# Editing a minibinder against RelE

The target is the RelE protein from unclassified Candidatus Peregrinibacteria.

Target sequence: MYKIIILKHAQKEASTLPQKDQKRISVAITSLATDPFRGKQMHGDYKGVWTIRVWPYRIMYRIEKEMVTVIVLRVGHRKDVYR

Starting binder: DAYIEIAIALLENIGFSPDDIEERLKKKPDSKKTRKKKRELRKMQKEFRKKLRDFKKEGRKDKKKAKKMVKDLQNLEDKIFDLLDELE

A model of the two together, with the target as the first chain:
């Protein structure tokens, strides 16, 4: 199973969401411990970044295979998170 | 075993909060186009729930089958989210 590290700014972004959405985000992040490759790989400027959907939000993360670790970078609305 | 239980928890909690989704979609006026898309959404949600029940029943019996069922559920979830994006 992968370790999960959530960067402080991603934690802050998640904390701004409604409580029931925070729970949905938490479940989705937890799921990355057993299958971080279920997401979609991004390309171009976001090469090496992965994303999963929790409508209407997106979670952006990296997979550090050598350390068996997922690093959650961003949590936000699909229209905002890619900035 | 942890894979199956985490997959169930994810698929039950992310794909469907039907009351929450319906409330978020109330912002749009009812049009013929919107009603048709909402009908399609409900059909897909019903199909998703059926497949999730099947996964809960069969997924623990066969790990290879379970992975395929999760993939099929995730693909349907993705289509549901695409439709929700159109309705938003």
């Amino acid at each position: 199973m992968y370790k999960i590290i959530i960067l402080k700014h991603a934690q802050k972004e998640a904390s701004t969401l409604p409580q029931k959405d925070q729970k949905r985000i938490s479940v989705a992040i937890t799921s990355l411990a057993t299958d971080p490759f279920r997401g979609k790989q991004m390309h171009g400027d976001y090469k090496g970044v992965w994303t999963i959907r929790v409508w209407p939000y997106r979670i952006m993360y990296r997979i550090e295979k050598e350390m068996v670790t997922v690093i959650v970078l961003r949590v936000g609305h699909r229209k905002d998170v890619y900035r | 075993d942890a894979y199956i239980e985490i997959a169930i928890a994810l698929l039950e909690n992310i794909g469907f909060s039907p009351d929450d989704i319906e409330e978020r979609l109330k912002k749009k006026p009812d049009s013929k186009k919107t009603r048709k898309k909402k009908r399609e959404l409900r059909k897909m949600q019903k199909e998703f729930r059926k497949k999730l029940r099947d996964f809960k029943k069969e997924g623990r019996k066969d790990k290879k089958k379970a992975k395929k069922m999760v993939k099929d559920l995730q693909n349907l979830e993705d289509k549901i989210f695409d439709l929700l994006d159109e309705l938003e």

All structures and outcomes here are computed rather than measured, so real binding may differ.

## Design 1: Asn13Gln, Ile14Pro, Glu88Gln

The binder gets glutamine in place of Asn13 and Glu88, and proline in place of Ile14. Asn13 and Ile14 touch target Val27 and Val54 respectively, while Glu88 meets target Trp55, His77 and Arg78.

This design is predicted to badly underperform the parent sequence, meaning the best so far, which changes only when a design beats it. No reliable pose emerges. Proline may disrupt helix 1, since it cannot donate a backbone hydrogen bond.

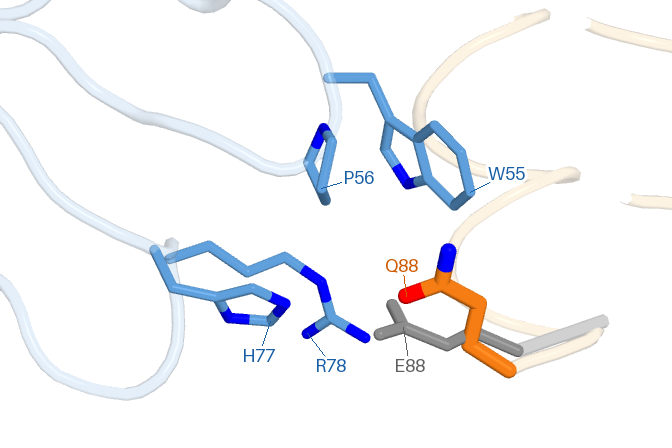
Glu88Gln, overlaid on the parent's pose near target Trp55, His77 and Arg78, with the old side chain gray, the new orange and target residues blue. The close-ups each come from a single predicted structure, whose polar contacts are dashed; some don't hold up in repeat predictions, and the text doesn't count them.

## Design 2: Arg24Glu, Phe81Tyr

Glutamate goes in place of binder Arg24, which touches target Trp55, pairs with target Asp21 and lies near the target's own Arg24. Tyrosine goes in place of Phe81, which rests against target Arg53 and Trp55.

With both introduced, the modelled complex is about as tight, and neither is kept. Glu24 retains only the Trp55 contact, and Tyr81 adds target Val54. Relieving a repulsion may offset losing a salt bridge.

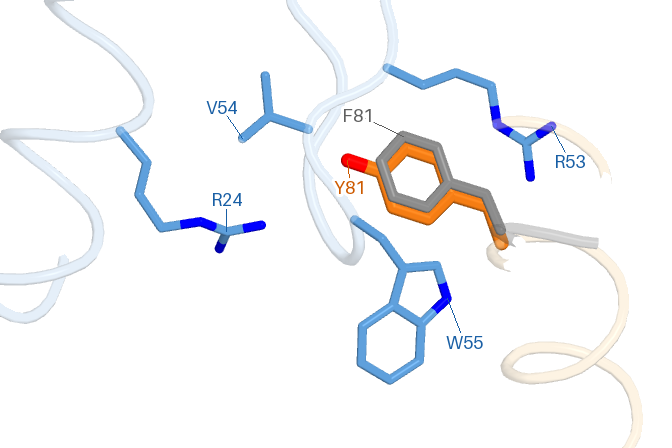
Phe81Tyr beside target Arg53, Val54 and Trp55.

## Design 3: Arg24Val, Leu84Arg, Asp85Tyr

The binder takes valine in place of Arg24, arginine in place of Leu84 and tyrosine in place of Asp85. All three originals touch target Trp55, and Asp85 also pairs with target Arg53 and Arg78.

The edits appear highly detrimental to predicted binding. The placement is uncertain, but removing an acid and adding a base plausibly suits this arginine-rich patch poorly.

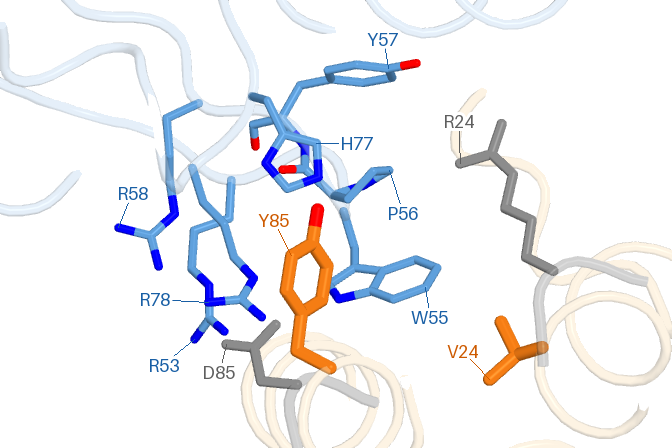
Asp85Tyr and Arg24Val, overlaid on the parent's pose near target Arg53, Trp55 and Arg78.

## Design 4: Ala9Val, Ile14Pro

Helix 1 receives valine in place of Ala9, which grazes target Val27, and proline in place of Ile14, which contacts target Val54.

If these edits are made, binding is expected to be much poorer. No dependable contacts emerge, though proline is again a suspect.

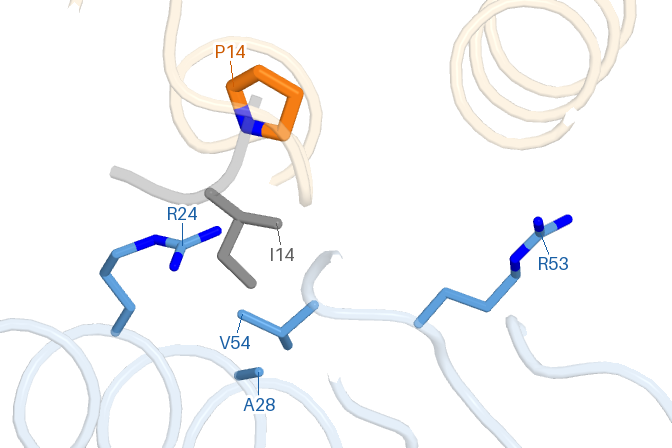
Ile14Pro near target Arg24, Ala28 and Val54.

## Design 5: Leu10Ala, Glu77Phe

Alanine goes in place of Leu10, which lies against target Ala28, Ser31 and Arg38, and phenylalanine in place of Glu77, which brushes that arginine.

The binder is predicted to underperform the parent sequence and cannot be placed reliably. Alanine may leave a gap where leucine sits.

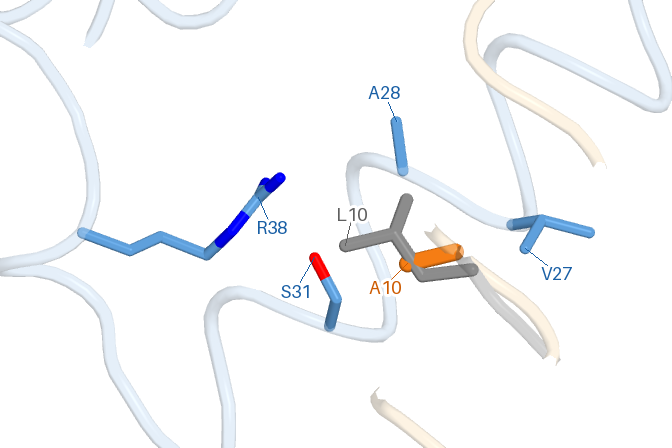
Leu10Ala facing target Ala28, Ser31 and Arg38.

## Design 6: Asp20Glu, Asp82Glu

Glutamate stands in place of both Asp20 and Asp82, which form salt bridges with target Lys20 and Arg53 respectively.

When these are introduced, the computed complex is far weaker, with an uncertain pose. Charge is unchanged, so side-chain length may matter, perhaps in the cluster of acids around target Arg53.

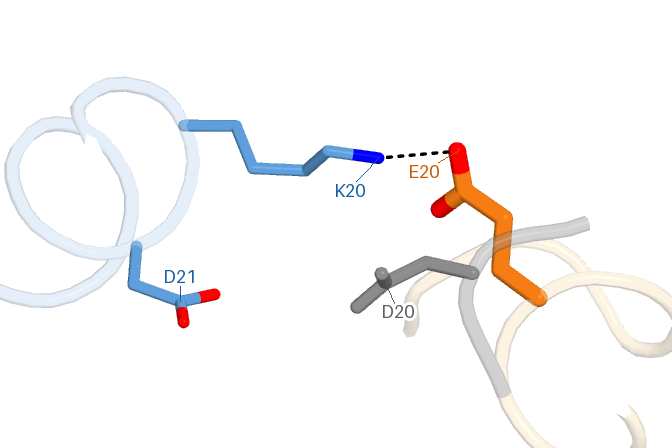
Asp20Glu near target Lys20 and Asp21.

## Design 7: Tyr3Met, Glu88Gln

This design has methionine in place of Tyr3, which lacks a consistent partner, and glutamine in place of Glu88, which pairs with target Arg78.

The combination appears detrimental to predicted binding, and its geometry is unresolved. Neutralizing Glu88 would remove a salt bridge, which could contribute.

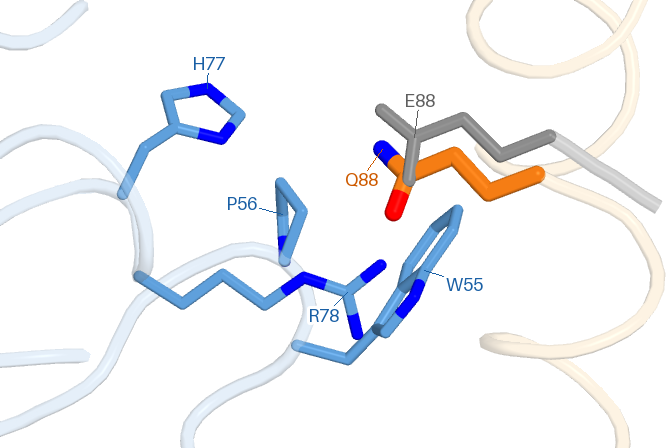
Glu88Gln beside target Trp55, His77 and Arg78.

## Design 8: Leu10Ile, Leu84Phe, Asp85Asn

The edits are isoleucine in place of Leu10, phenylalanine in place of Leu84 and asparagine in place of Asp85. The originals meet the target around Ala28, Trp55 and Arg53 respectively.

With these made, binding is expected to be much poorer. There is no trustworthy pose, but as in design 3, losing the charge of Asp85 is a plausible cause.

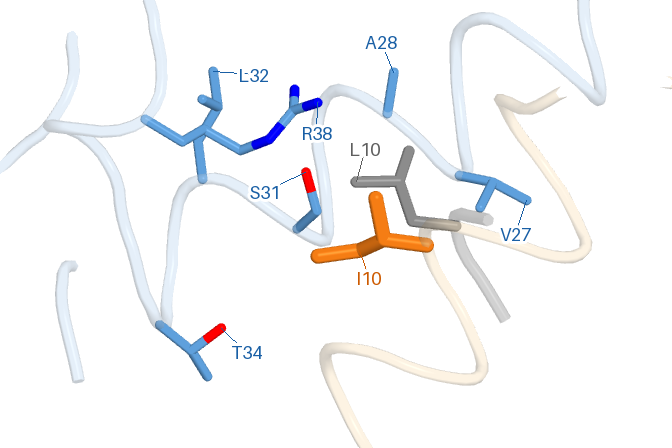
Leu10Ile, overlaid on the parent's pose near target Ala28, Ser31 and Arg38.

## Design 9: Ile14Trp, Leu84Val

Tryptophan goes in place of Ile14, next to target Val54, and valine in place of Leu84, next to target Trp55.

The binder is predicted to fall far short of the parent sequence, without settling on a clear pose. Tryptophan may be too bulky here, and valine too short.

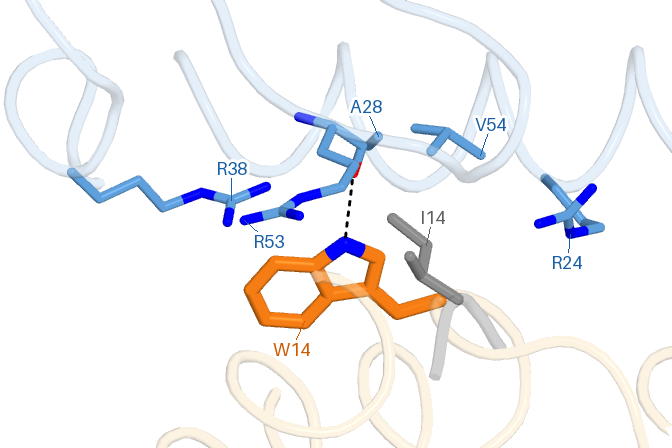
Ile14Trp near target Arg24, Arg53 and Val54.

## Design 10: Tyr3Gly, Asp20Glu, Phe81Tyr

Here the binder has glycine in place of Tyr3, glutamate in place of Asp20 and tyrosine in place of Phe81. Tyr3 has no regular partner, Asp20 pairs with target Lys20, and Phe81 touches target Arg53 and Trp55.

When these are introduced, the modelled complex is weaker and its arrangement doubtful. Flexible glycine might fray the start of helix 1.

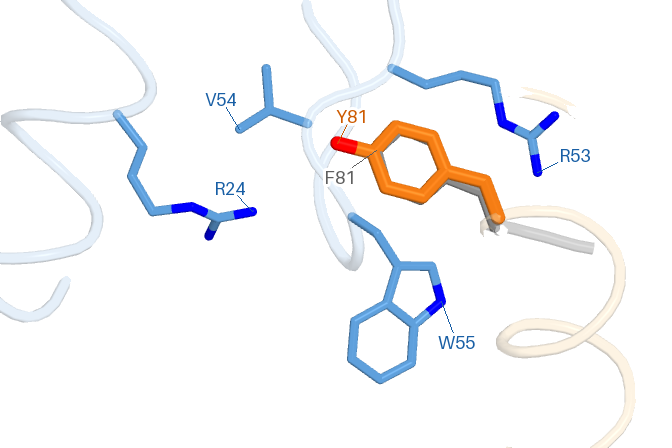
Phe81Tyr with target Arg53, Val54 and Trp55.

## Design 11: Ala7Ser, Asp20Glu

Serine goes in place of Ala7, which makes no lasting contact, and glutamate in place of Asp20, the partner of target Lys20.

The pair appears beneficial to predicted binding, and this becomes the parent sequence. Ser7 hydrogen-bonds to target Arg38, which also gains contacts from binder Tyr3 and, through its backbone, binder Gln74. The salt bridges to target Lys20 and Asp21 lapse. The new contacts may outweigh that loss, although neither edit is tested alone.

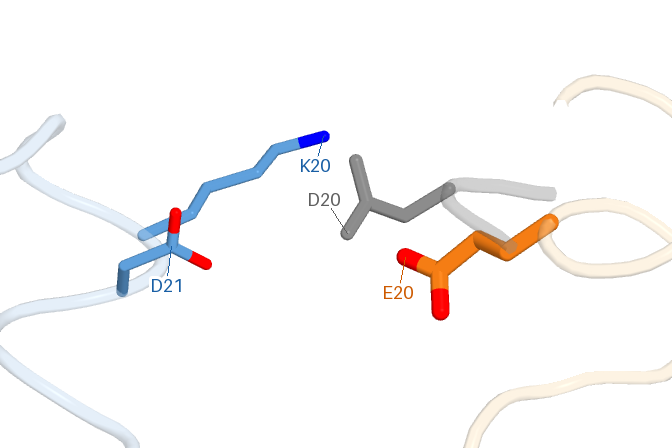
Asp20Glu with target Lys20 and Asp21.

## Design 12: Arg24Phe, Phe81His

The binder gets phenylalanine in place of Arg24 and histidine in place of Phe81. Both originals touch target Trp55, and Phe81 also meets target Arg53.

If these edits are made, binding is expected to be poorer. Both new residues keep those contacts, and His81 adds a hydrogen bond to the backbone of target Trp55. However, the three recently gained contacts with target Arg38 disappear, which may explain the decline.

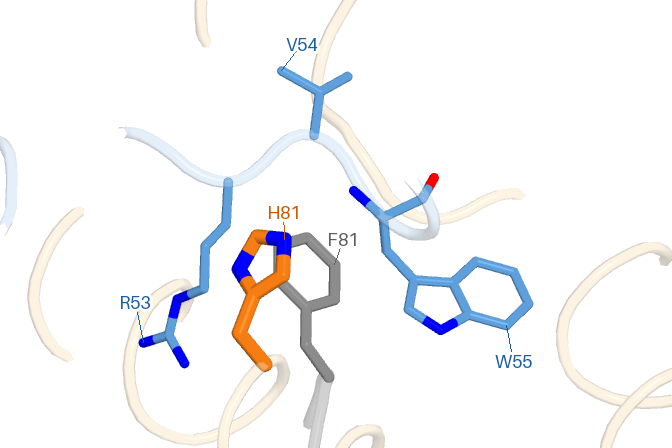
Phe81His beside target Arg53, Val54 and Trp55.

## Design 13: Tyr3Leu, Leu10Met

Leucine goes in place of Tyr3, now against target Arg38, and methionine in place of Leu10, now against target Ala28, Ser31 and Ile52.

The binder is predicted to underperform the parent sequence. Leu3 meets target Thr34, and Met10 trades target Ile52 for Arg38. Binder Ser7 and Gln74 again lose their hydrogen bonds to that arginine, possibly costing more than is gained elsewhere.

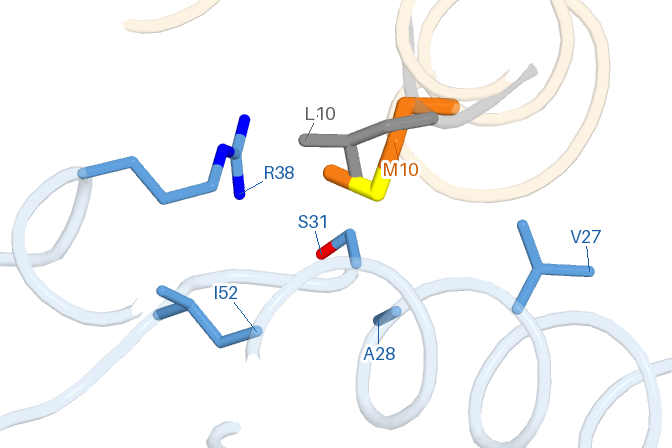
Leu10Met among target Ala28, Ser31, Arg38 and Ile52.

## Design 14: Tyr3Glu, Leu84Val

This design puts glutamate in place of Tyr3 and valine in place of Leu84, which lean on target Arg38 and Trp55 respectively.

With both introduced, the computed complex is much weaker and lacks a reliable pose. Valine is shorter than leucine and less comfortable in a helix, which could matter both here and in design 9.

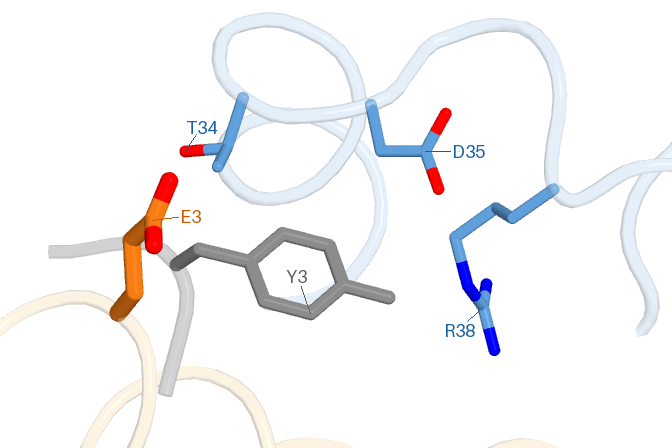
Tyr3Glu near target Thr34, Asp35 and Arg38.

## Design 15: Asn13Ala, Arg24Phe, Phe81His

Alanine goes in place of Asn13, which touches target Val27. With it come phenylalanine in place of binder Arg24 and histidine in place of Phe81, both neighbors of target Trp55.

The edits appear strongly beneficial to predicted binding, and all three join the parent sequence. Ala13 nestles against target Arg24 and Val27, with a backbone hydrogen bond to that arginine. Phe24 and His81 make the same contacts as in design 12, while binder Glu20 and Ile21 now reach target Trp55.

Only Ala13 separates this design from design 12, so it makes the difference in this background. A small, helix-friendly side chain probably lets helix 1 sit closer.

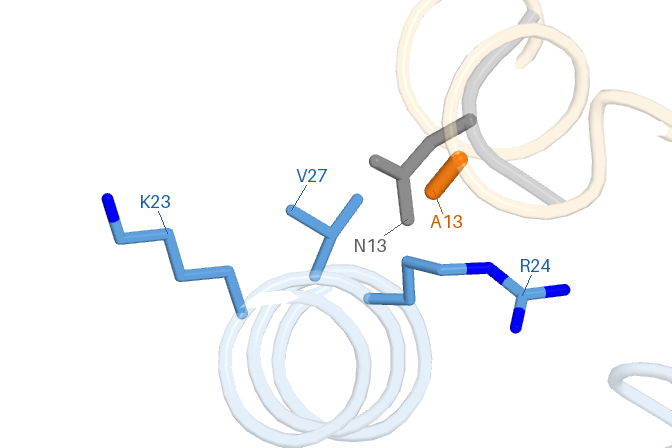
Asn13Ala facing target Lys23, Arg24 and Val27.

## Design 16: Glu20Asp, Ile21Gly

Helix 2 receives aspartate in place of Glu20 and glycine in place of Ile21. Both originals touch target Trp55, and Glu20 also pairs with target Lys20, near target Asp21.

If these edits are made, binding is expected to be far poorer. Neither new residue holds a target contact, and binder His81 loses its hydrogen bond. The shorter residues probably leave Trp55 less covered, and glycine may loosen the helix.

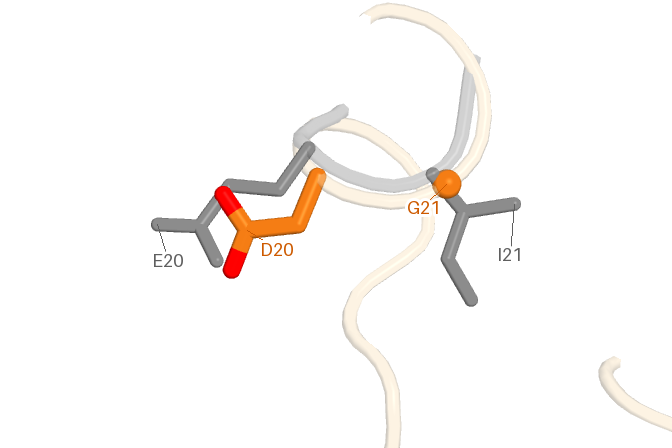
Glu20Asp and Ile21Gly, with the parent overlaid on the new pose and no target residues drawn.

## Design 17: Glu77Trp, His81Phe, Leu84Trp

Helix 4 takes tryptophan in place of Glu77 and Leu84, and phenylalanine in place of His81. Glu77 pairs with target Arg38, while the other two touch target Trp55, with His81 bonding to its backbone.

The binder is predicted to badly underperform the parent sequence. All three new rings contact target Trp55, but that salt bridge and hydrogen bond go, as does the bridge from binder Asp85 to target Arg53. Extra bulk seems a poor trade for these polar contacts, even with a hydrogen bond from Trp77 to the backbone of target Arg53.

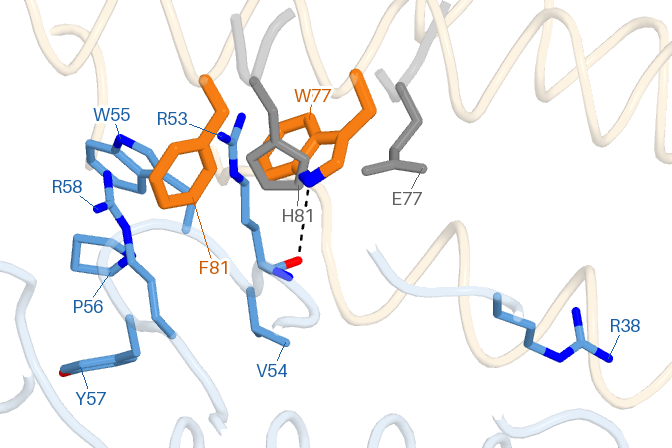
His81Phe and Glu77Trp near target Arg38, Arg53, Trp55 and Arg58.

## What this target wants from a binder

Design 15 is the best overall, predicted to bind far better than the start. It carries Ser7, Ala13, Glu20, Phe24 and His81.

Final binder: DAYIEISIALLEAIGFSPDEIEEFLKKKPDSKKTRKKKRELRKMQKEFRKKLRDFKKEGRKDKKKAKKMVKDLQNLEDKIHDLLDELE

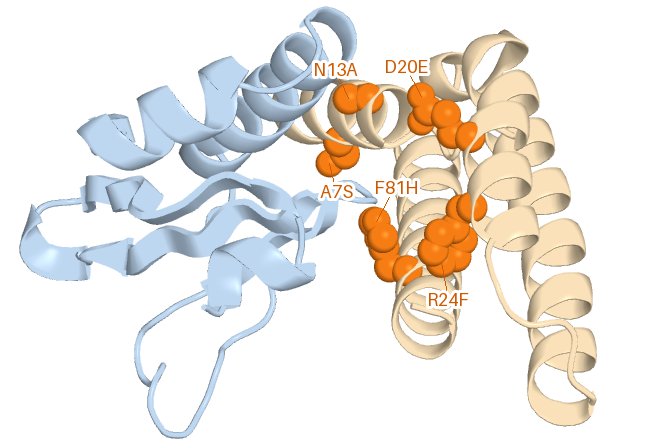
The whole final complex, with the target pale blue, the binder pale orange and side chains that differ from the start as orange spheres.

On helix 1, the predictions favor aliphatic Ile6, Leu10 and Ile14 against target Ala28, Ser31, Thr34 and Val54, alongside a small, polar Ser7. The clearest single preference is alanine at position 13, facing target Arg24 and Val27.

Around target Trp55, they favor cover from binder Glu20, Ile21, Phe24, His81 and Leu84, though Phe24 and His81 come out ahead only together with Ala13. On helix 4, they favor acids: Glu77 for target Arg38, and Asp78, Asp82 and Asp85 around target Arg53, with further bridges to target Lys40, Arg58 and Arg78.

The predictions disfavor proline or glycine in the helices, neutralizing Asp85, replacing Leu10 or Leu84, and crowding the interface with tryptophans. These cautions come from combined edits, so each remains an inference.